The target was a carboxypeptidase regulatory-like domain-containing protein from Tuwongella immobilis: MTRLTAVMLVLVGTLVGCEGKPEMRSEPKPIQGKVSLASGKAPKGVTLSLQPMDNGVPVGMKVGADGSFSGQAIPGKYMFFFTVPEDAKGADRSAAMEGIKLIPEAYRSPKEANVVDVKSGSDIAIEVK

The starting binder was a 120-residue nanobody (VHH): QVQLQESGGGLVQAGGSLRLSCAASGSIVRPLLNGWYRQAPGKQRELLASIASNDDEYYADSVKDRFTISRDNAKNTVYLQINSLKPEDTAVYYCNSMTELSSGSLEVYWGQGTQVTVSS

Modelled complex:
């Protein structure tokens, strides 16, 4: 059956193994990092999404008030982009709508210009210019 | 909970075409990213194409002149048209979806795969 692993908060050690329908040669590892905008503001509340270019799996993570994000991903190259959560409500929606206004259109879908190399064990820097 | 079902694979002669479908069922609120991948025996999975919620499309260089991704939101179905097929396109083709559930969670789903075999 389909395996899913889009979790915002799990720092769990993984064992090497085979999972899911596609043959998986790598296991997800804990990752963390920060989003930095040219304005110096953090795009609080938006979803940071990673589209794998290699052997990875798509990942979605919420961006915190300080620009931080964490989750699990298979190390490799990803195109990054940002969206607003559809089901955000109340104050959360207001924050996400303000956050997405800080994100230029070029960063709202996967593009080869916007690639990050995801590695476990070091903070990932995602810069929006 | 979401389930993805691929269809449209099969045996085809070199130069031929197939249309692959990825039908989604279950509690879908909004797909954020839908993708098509393939994996040949002994090789790593490779991204072929993706379509984002704003309908922007991405294609890997190896296929961008021959493959076309599209989506029918009314049918919750994503398609991959694969043209001018070559023996090296032989692989299992997988769709996936990163989607927002009604709970607000972001989840990633894979289909079971559909075999494409291209004979010379």
């Amino acid at each position: 059956m389909t395996r899913l692993t889009a979790v915002m908060l799990v720092l769990v050690g993984t064992l090497v193994g085979c999972e899911g329908k596609p043959e998986m040669r790598s296991e997800p590892k804990p990752i963390q990092g920060k989003v930095s905008l040219a304005s110096g503001k953090a795009p609080k509340g938006v979803t940071l999404s990673l589209q794998p270019m290699d052997n990875g799996v798509p990942v979605g993570m919420k961006v915190g008030a300080d620009g931080s994000f964490s989750g699990q991903a298979i190390p490799g190259k990803y195109m990054f982009f940002f969206t607003v959560p559809e089901d955000a409500k109340g104050a959360d929606r207001s924050a996400a709508m303000e956050g997405i206004k800080l994100i230029p259109e070029a960063y709202r879908s996967p593009k080869e210009a916007n690639v990050v190399d995801v590695k476990s064990g070091s903070d990932i820097a995602i810069e929006v210019k | 909970q979401v389930q993805l079902q691929e269809s449209g694979g099969g045996l085809v002669q070199a130069g031929g075409s197939l249309r692959l479908s990825c039908a989604a069922s279950g509690s879908i609120v909004r797909p954020l990213l839908n993708g098509w991948y393939r994996q040949a025996p002994g090789k790593q999975r490779e991204l072929l194409a993706s379509i984002a919620s704003n309908d922007d499309e991405y294609y890997a260089d190896s296929v961008k002149d021959r493959f076309t991704i599209s989506r029918d939101n009314a049918k919750n179905t994503v398609y991959l048209q694969i043209n001018s097929l070559k023996p090296e396109d032989t692989a299992v083709y997988y769709c996936n979806s990163m989607t927002e559930l009604s709970s607000g969670s972001l989840e990633v789903y894979w289909g079971q795969g559909t075999q494409v075999t291209v004979s010379s």

The site comprised target strands carrying Q51, M79, F81 and T83, and loops carrying P58, P85–D87 and R108–E112. Numbering is sequential along each chain and follows no antibody scheme. All structures and effects on binding were computed rather than measured.

The first variant, R30D+L33M+N54L, ranked far lower than the starting design, which served as the baseline. In CDR1, R30 had formed a salt bridge with target E86, and L33 had rested against target Q51, P58, F81 and P110; N54 in CDR2 had made little contact. Placing an acid beside target E86 may have caused repulsion, but the variant could not be positioned reliably, leaving the cause unresolved.

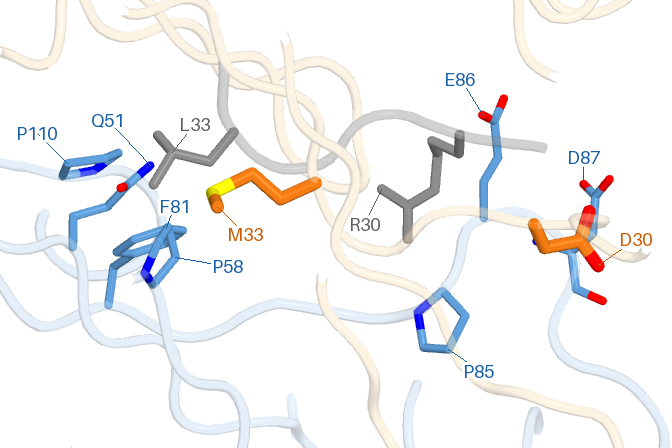
L33M and R30D near target Q51, F81 and E86, with old side chains gray, new ones orange and target residues blue. These views use one predicted model apiece and draw its polar contacts as dashes; the discussion ignores those that don't recur across predictions.

L33F alone was predicted to impair binding severely. The phenylalanine kept target Q51 and P58 but exchanged F81 and P110 for P52. The binder shifted, and its framework Y37 lost a hydrogen bond to target Q51, suggesting that the ring fitted poorly in the space leucine had occupied.

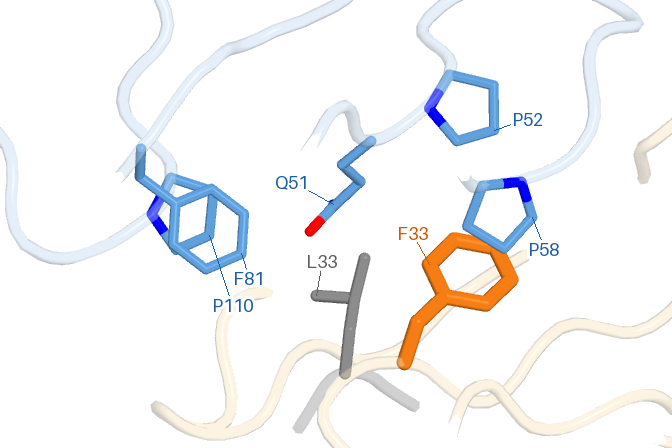
L33F among target Q51, P52, P58, F81 and P110.

S50T+N96F+S103R also ranked far lower. CDR2 position 50 lost its hydrogen bond to target Q51, CDR3 position 96 lost its packing against target P58, and R103 only grazed the surface. Added bulk near target Q51 may have been disruptive, although no mutation was tested separately.

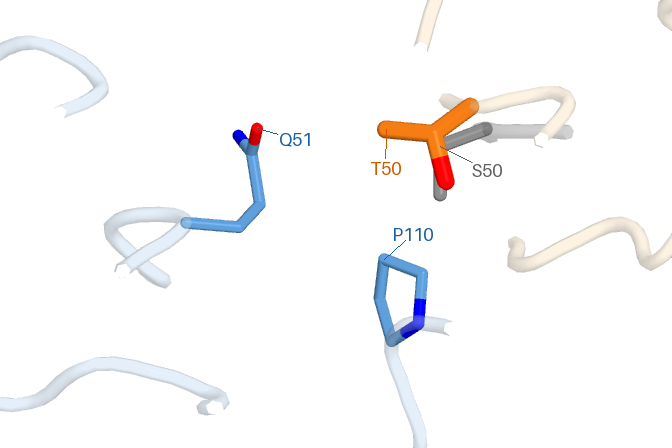
S50T beside target Q51 and P110.

A large drop in rank followed Y58R+S103K. In CDR2, Y58 had packed against target M79 and E112 and hydrogen-bonded to the latter. Arginine formed a salt bridge with target E112 but left M79, while K103 made only glancing contact and the binder shifted. Charge pairing apparently could not replace the aromatic packing.

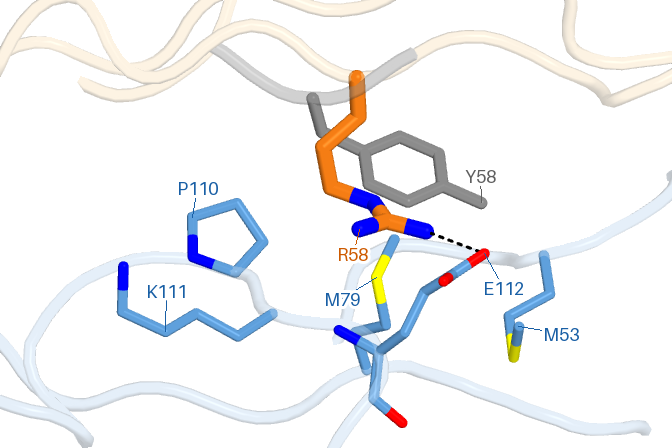
Y58R near target M79 and E112.

Y58W ranked lower than the baseline. Tryptophan preserved the tyrosine's contacts, but the binder moved, separating its framework Q39 and R45 from target E23 and P22, respectively. The larger ring may have been accommodated at the expense of contacts elsewhere.

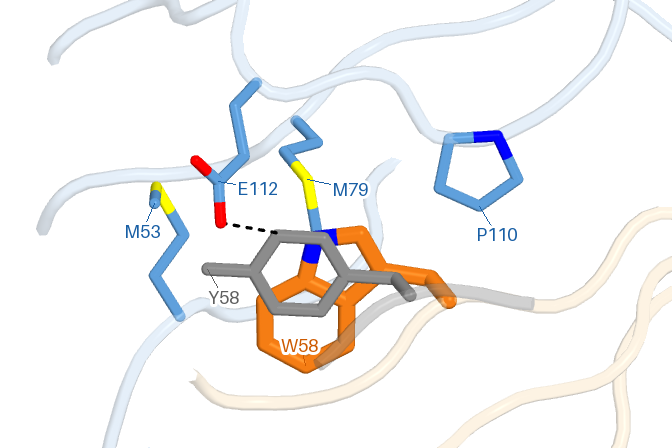
Y58W with target M53, M79, P110 and E112.

L106I was predicted to improve binding and became the baseline. This CDR3 position lay against target T47 and G60 both before and after, while binder E100 gained a salt bridge with target K62. Isoleucine branches closer to the backbone and may have adjusted the loop; its own contacts did not explain the gain.

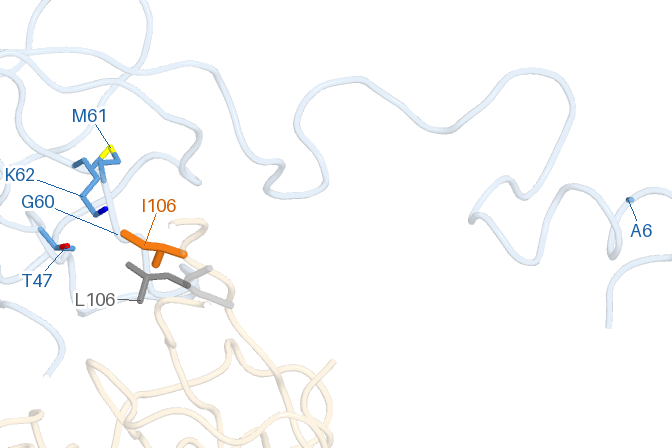
L106I beside target T47, G60 and K62.

Against this new baseline, L32D+Y58N ranked far lower. Aspartate gave up the contact between CDR1 and target P85, and asparagine retained target M79 but lost E112. The binder shifted as well. Both mutations replaced substantial nonpolar surface with a short polar group, which plausibly loosened the packing.

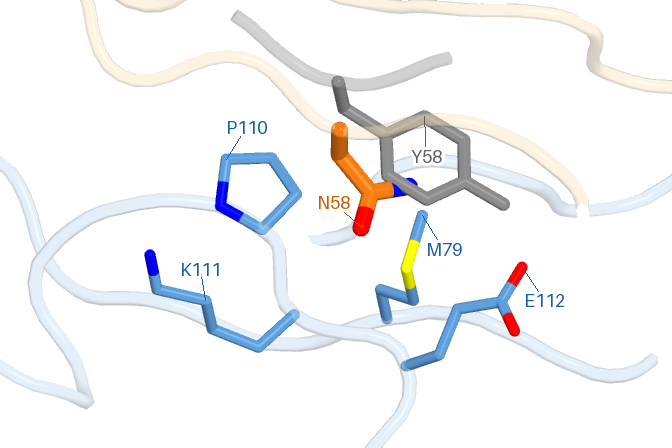
Y58N near target M79, P110 and E112.

Y58N+E100V was likewise predicted to impair binding greatly. Position 58 again lost its hydrogen bond to target E112, and valine in CDR3 kept contact with target P85 but could not pair with K62. Either polar loss could have contributed.

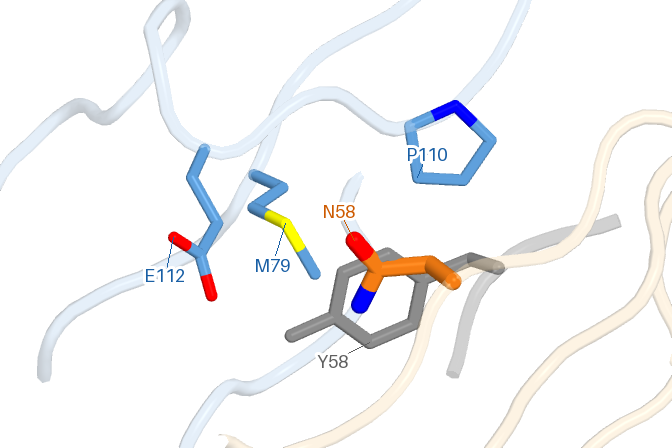
Target M79, P110 and E112 around Y58N.

L32E+S50G+E100L ranked lower. E32 gained a hydrogen bond to target T83, and L100 lay against target T47 and P85 in a shifted complex. These gains apparently did not offset losing the serine's hydrogen bond to target Q51 and the salt bridge to target K62.

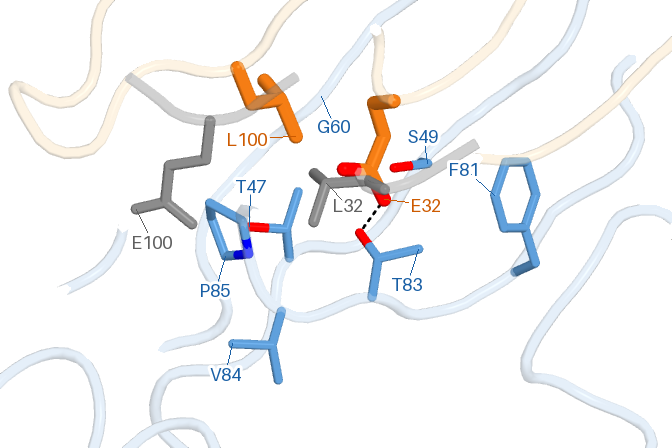
L32E and E100L near target T47, T83 and P85.

L33N+E100A+G104E fell far below the baseline in rank. N33 hydrogen-bonded to target Q51, and E104 took over the salt bridge to target K62 from position 100. However, binder S50, N54 and Y58 all lost hydrogen bonds, suggesting that the new polar contacts came at a cost to CDR2.

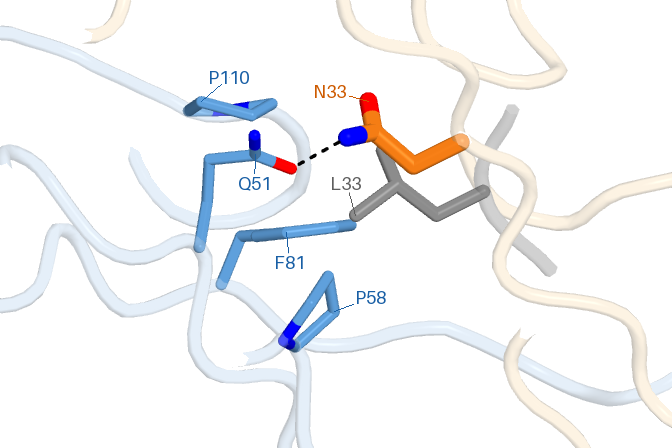
L33N among target Q51, P58, F81 and P110.

V29R+S53V ranked higher, and both mutations were carried forward. In CDR1, arginine turned simple packing against target D87 into a salt bridge. In CDR2, valine settled against target T83, which serine had scarcely reached. Both changes suited their partners chemically, a cation for an acid and methyl groups for threonine, but their separate effects were unknown.

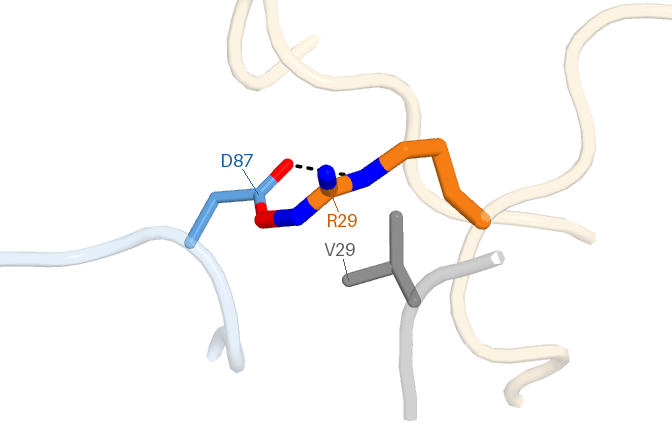
V29R beside target D87.

Y58N+M98F was predicted to impair binding sharply relative to the updated baseline. M98 in CDR3 had stretched across target S49 and P58–G60, a surface that a rigid ring might follow less well, and the aromatic side chain at position 58 was also removed. No dependable model of the complex emerged to distinguish these explanations.

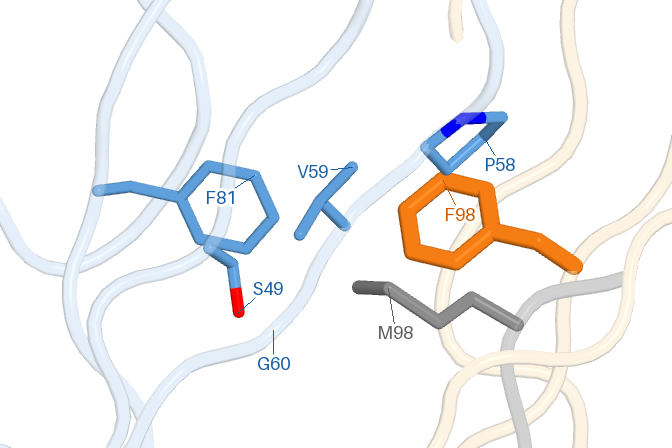
M98F near target S49, P58, V59 and G60.

Y58N+E100V, repeated on this baseline, again ranked far lower. Here both glutamate and valine at position 100 simply packed against target P85, whereas N58 lost target E112 and binder S50 lost its hydrogen bond to target Q51. This pointed toward the loss of tyrosine without isolating it.

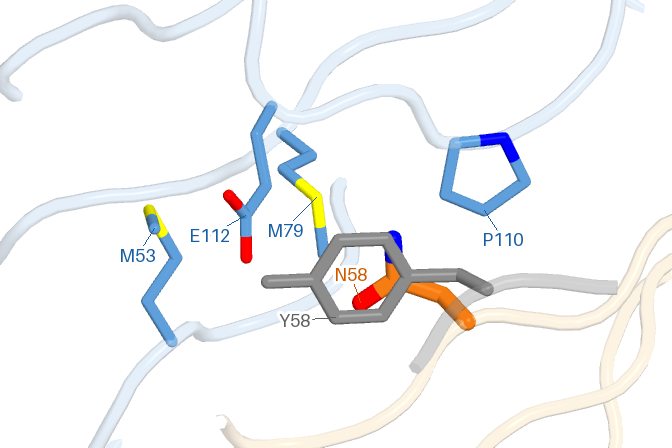
Y58N with target M53, M79, P110 and E112.

A52M+S105E+V108D was predicted to improve binding and became the next baseline. Alanine in CDR2 had contacted only target S109, while the longer methionine also reached F81 and R108. In CDR3, E105 brushed target G60, and D108 kept target P58 but lost V57. The binder shifted, bringing its L32 against target F81 and T83 and drawing its V53 away from that threonine. Broader packing around target F81 was a plausible source of the gain, though the mutations were only assessed together.

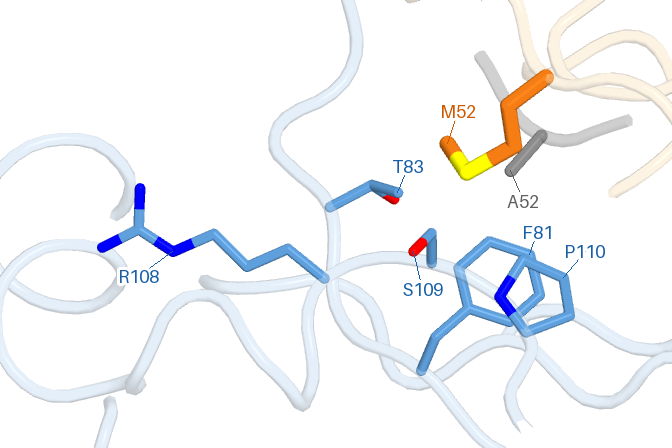
A52M near target F81, R108 and S109.

E100W left the rank essentially unchanged and was not kept. Glutamate had by now formed hydrogen bonds to target T47 and T83; tryptophan instead lay against target S49, Q51, P58 and F81 and bonded to the V59 backbone. The binder moved and lost CDR1 contacts, including the salt bridge to target E86, which may have cancelled the gains.

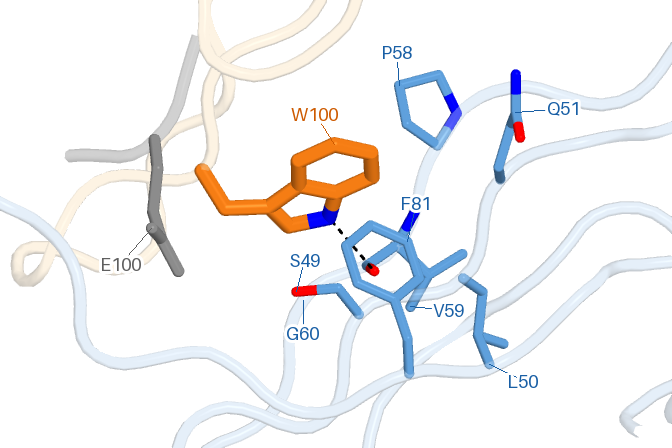
E100W among target S49, Q51, P58, V59 and F81.

L32V+M98L+G104H ranked far lower. The shorter V32 only skimmed target F81 and T83, L98 exchanged target Q51 for V59, and H104 found no stable partner in the shifted complex. Reduced reach across the strands, or loss of glycine's flexibility in CDR3, could have been responsible.

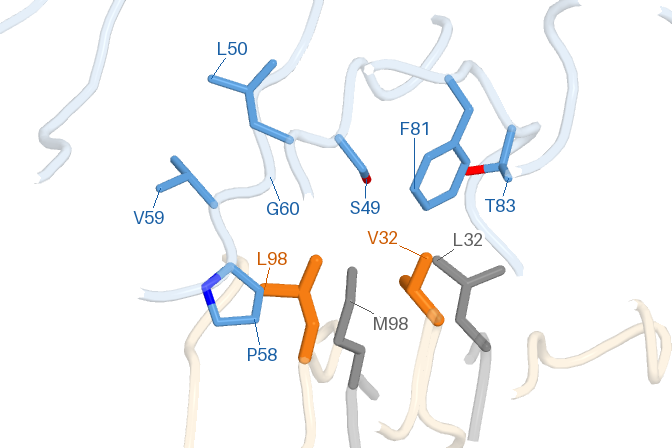
M98L and L32V near target P58, V59, F81 and T83.

E100L+S102A+D108V ranked about level with the baseline, which was retained. Leucine replaced the hydrogen bonds to target T47 and T83 with packing, while A102 and V108 maintained contact with target D87 and P58, respectively. Polar side chains therefore seemed dispensable at these positions in this background.

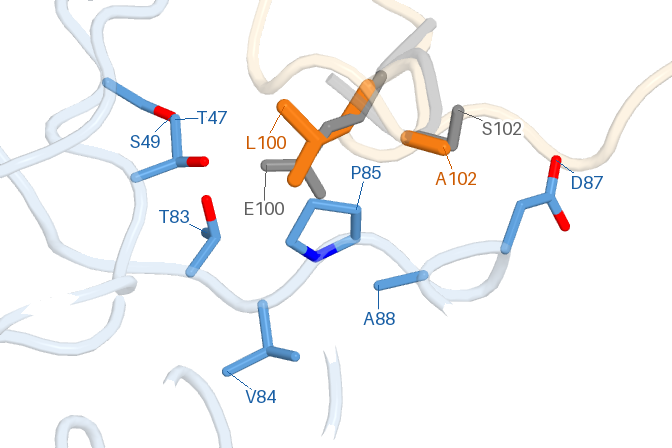
E100L and S102A near target T47, T83, P85 and D87.

D108S made no appreciable difference to predicted binding and was not adopted. Serine still rested against target P58, although binder R30 lost its salt bridge to target E86. The charge at position 108 thus appeared to contribute little.

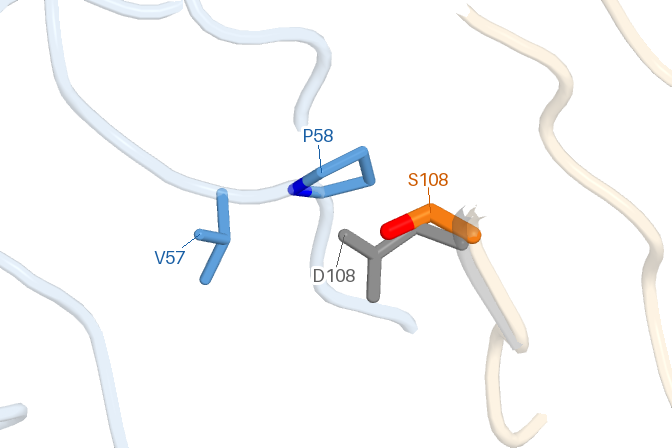
D108S beside target V57 and P58.

The best design carried V29R+A52M+S53V+S105E+L106I+V108D, ranked far higher than the start and had a confidently modelled interface: QVQLQESGGGLVQAGGSLRLSCAASGSIRRPLLNGWYRQAPGKQRELLASIMVNDDEYYADSVKDRFTISRDNAKNTVYLQINSLKPEDTAVYYCNSMTELSSGEIEDYWGQGTQVTVSS

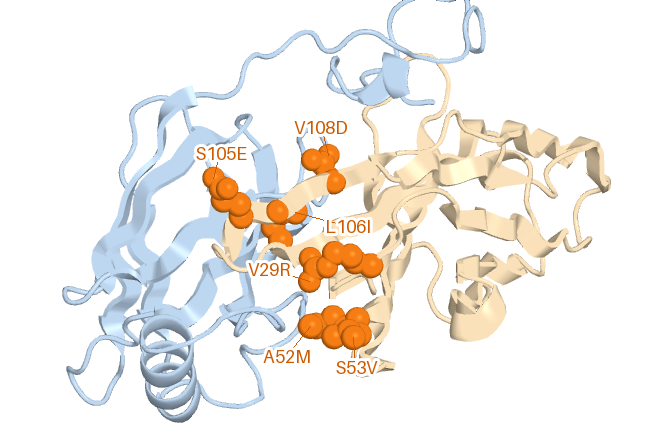
The final complex, with the target pale blue, the binder pale orange and side chains that differ from the start as orange spheres.

Overall, the predictions favored a binder that surrounded target F81 with aliphatic or flexible nonpolar side chains, supplied by L32, L33 and M52, and covered target P58 with M98 and I106. They favored tyrosine at position 58, combining packing on target M79 with a hydrogen bond to E112, and serine at position 50 for its bond to target Q51. Framework Y37, R45 and L47 added hydrogen bonds to the target backbone between P52 and G56. Arginines at binder positions 29 and 30 suited the acidic target E86–D87 loop, although only R30 held a salt bridge in the final model. Binder positions 100 and 108 tolerated varied chemistry in the final background. The clearest changes to avoid were larger rings at positions 33 and 58; evidence from combined mutations also argued against shortening L32, replacing S50 or removing the aromatic ring of Y58.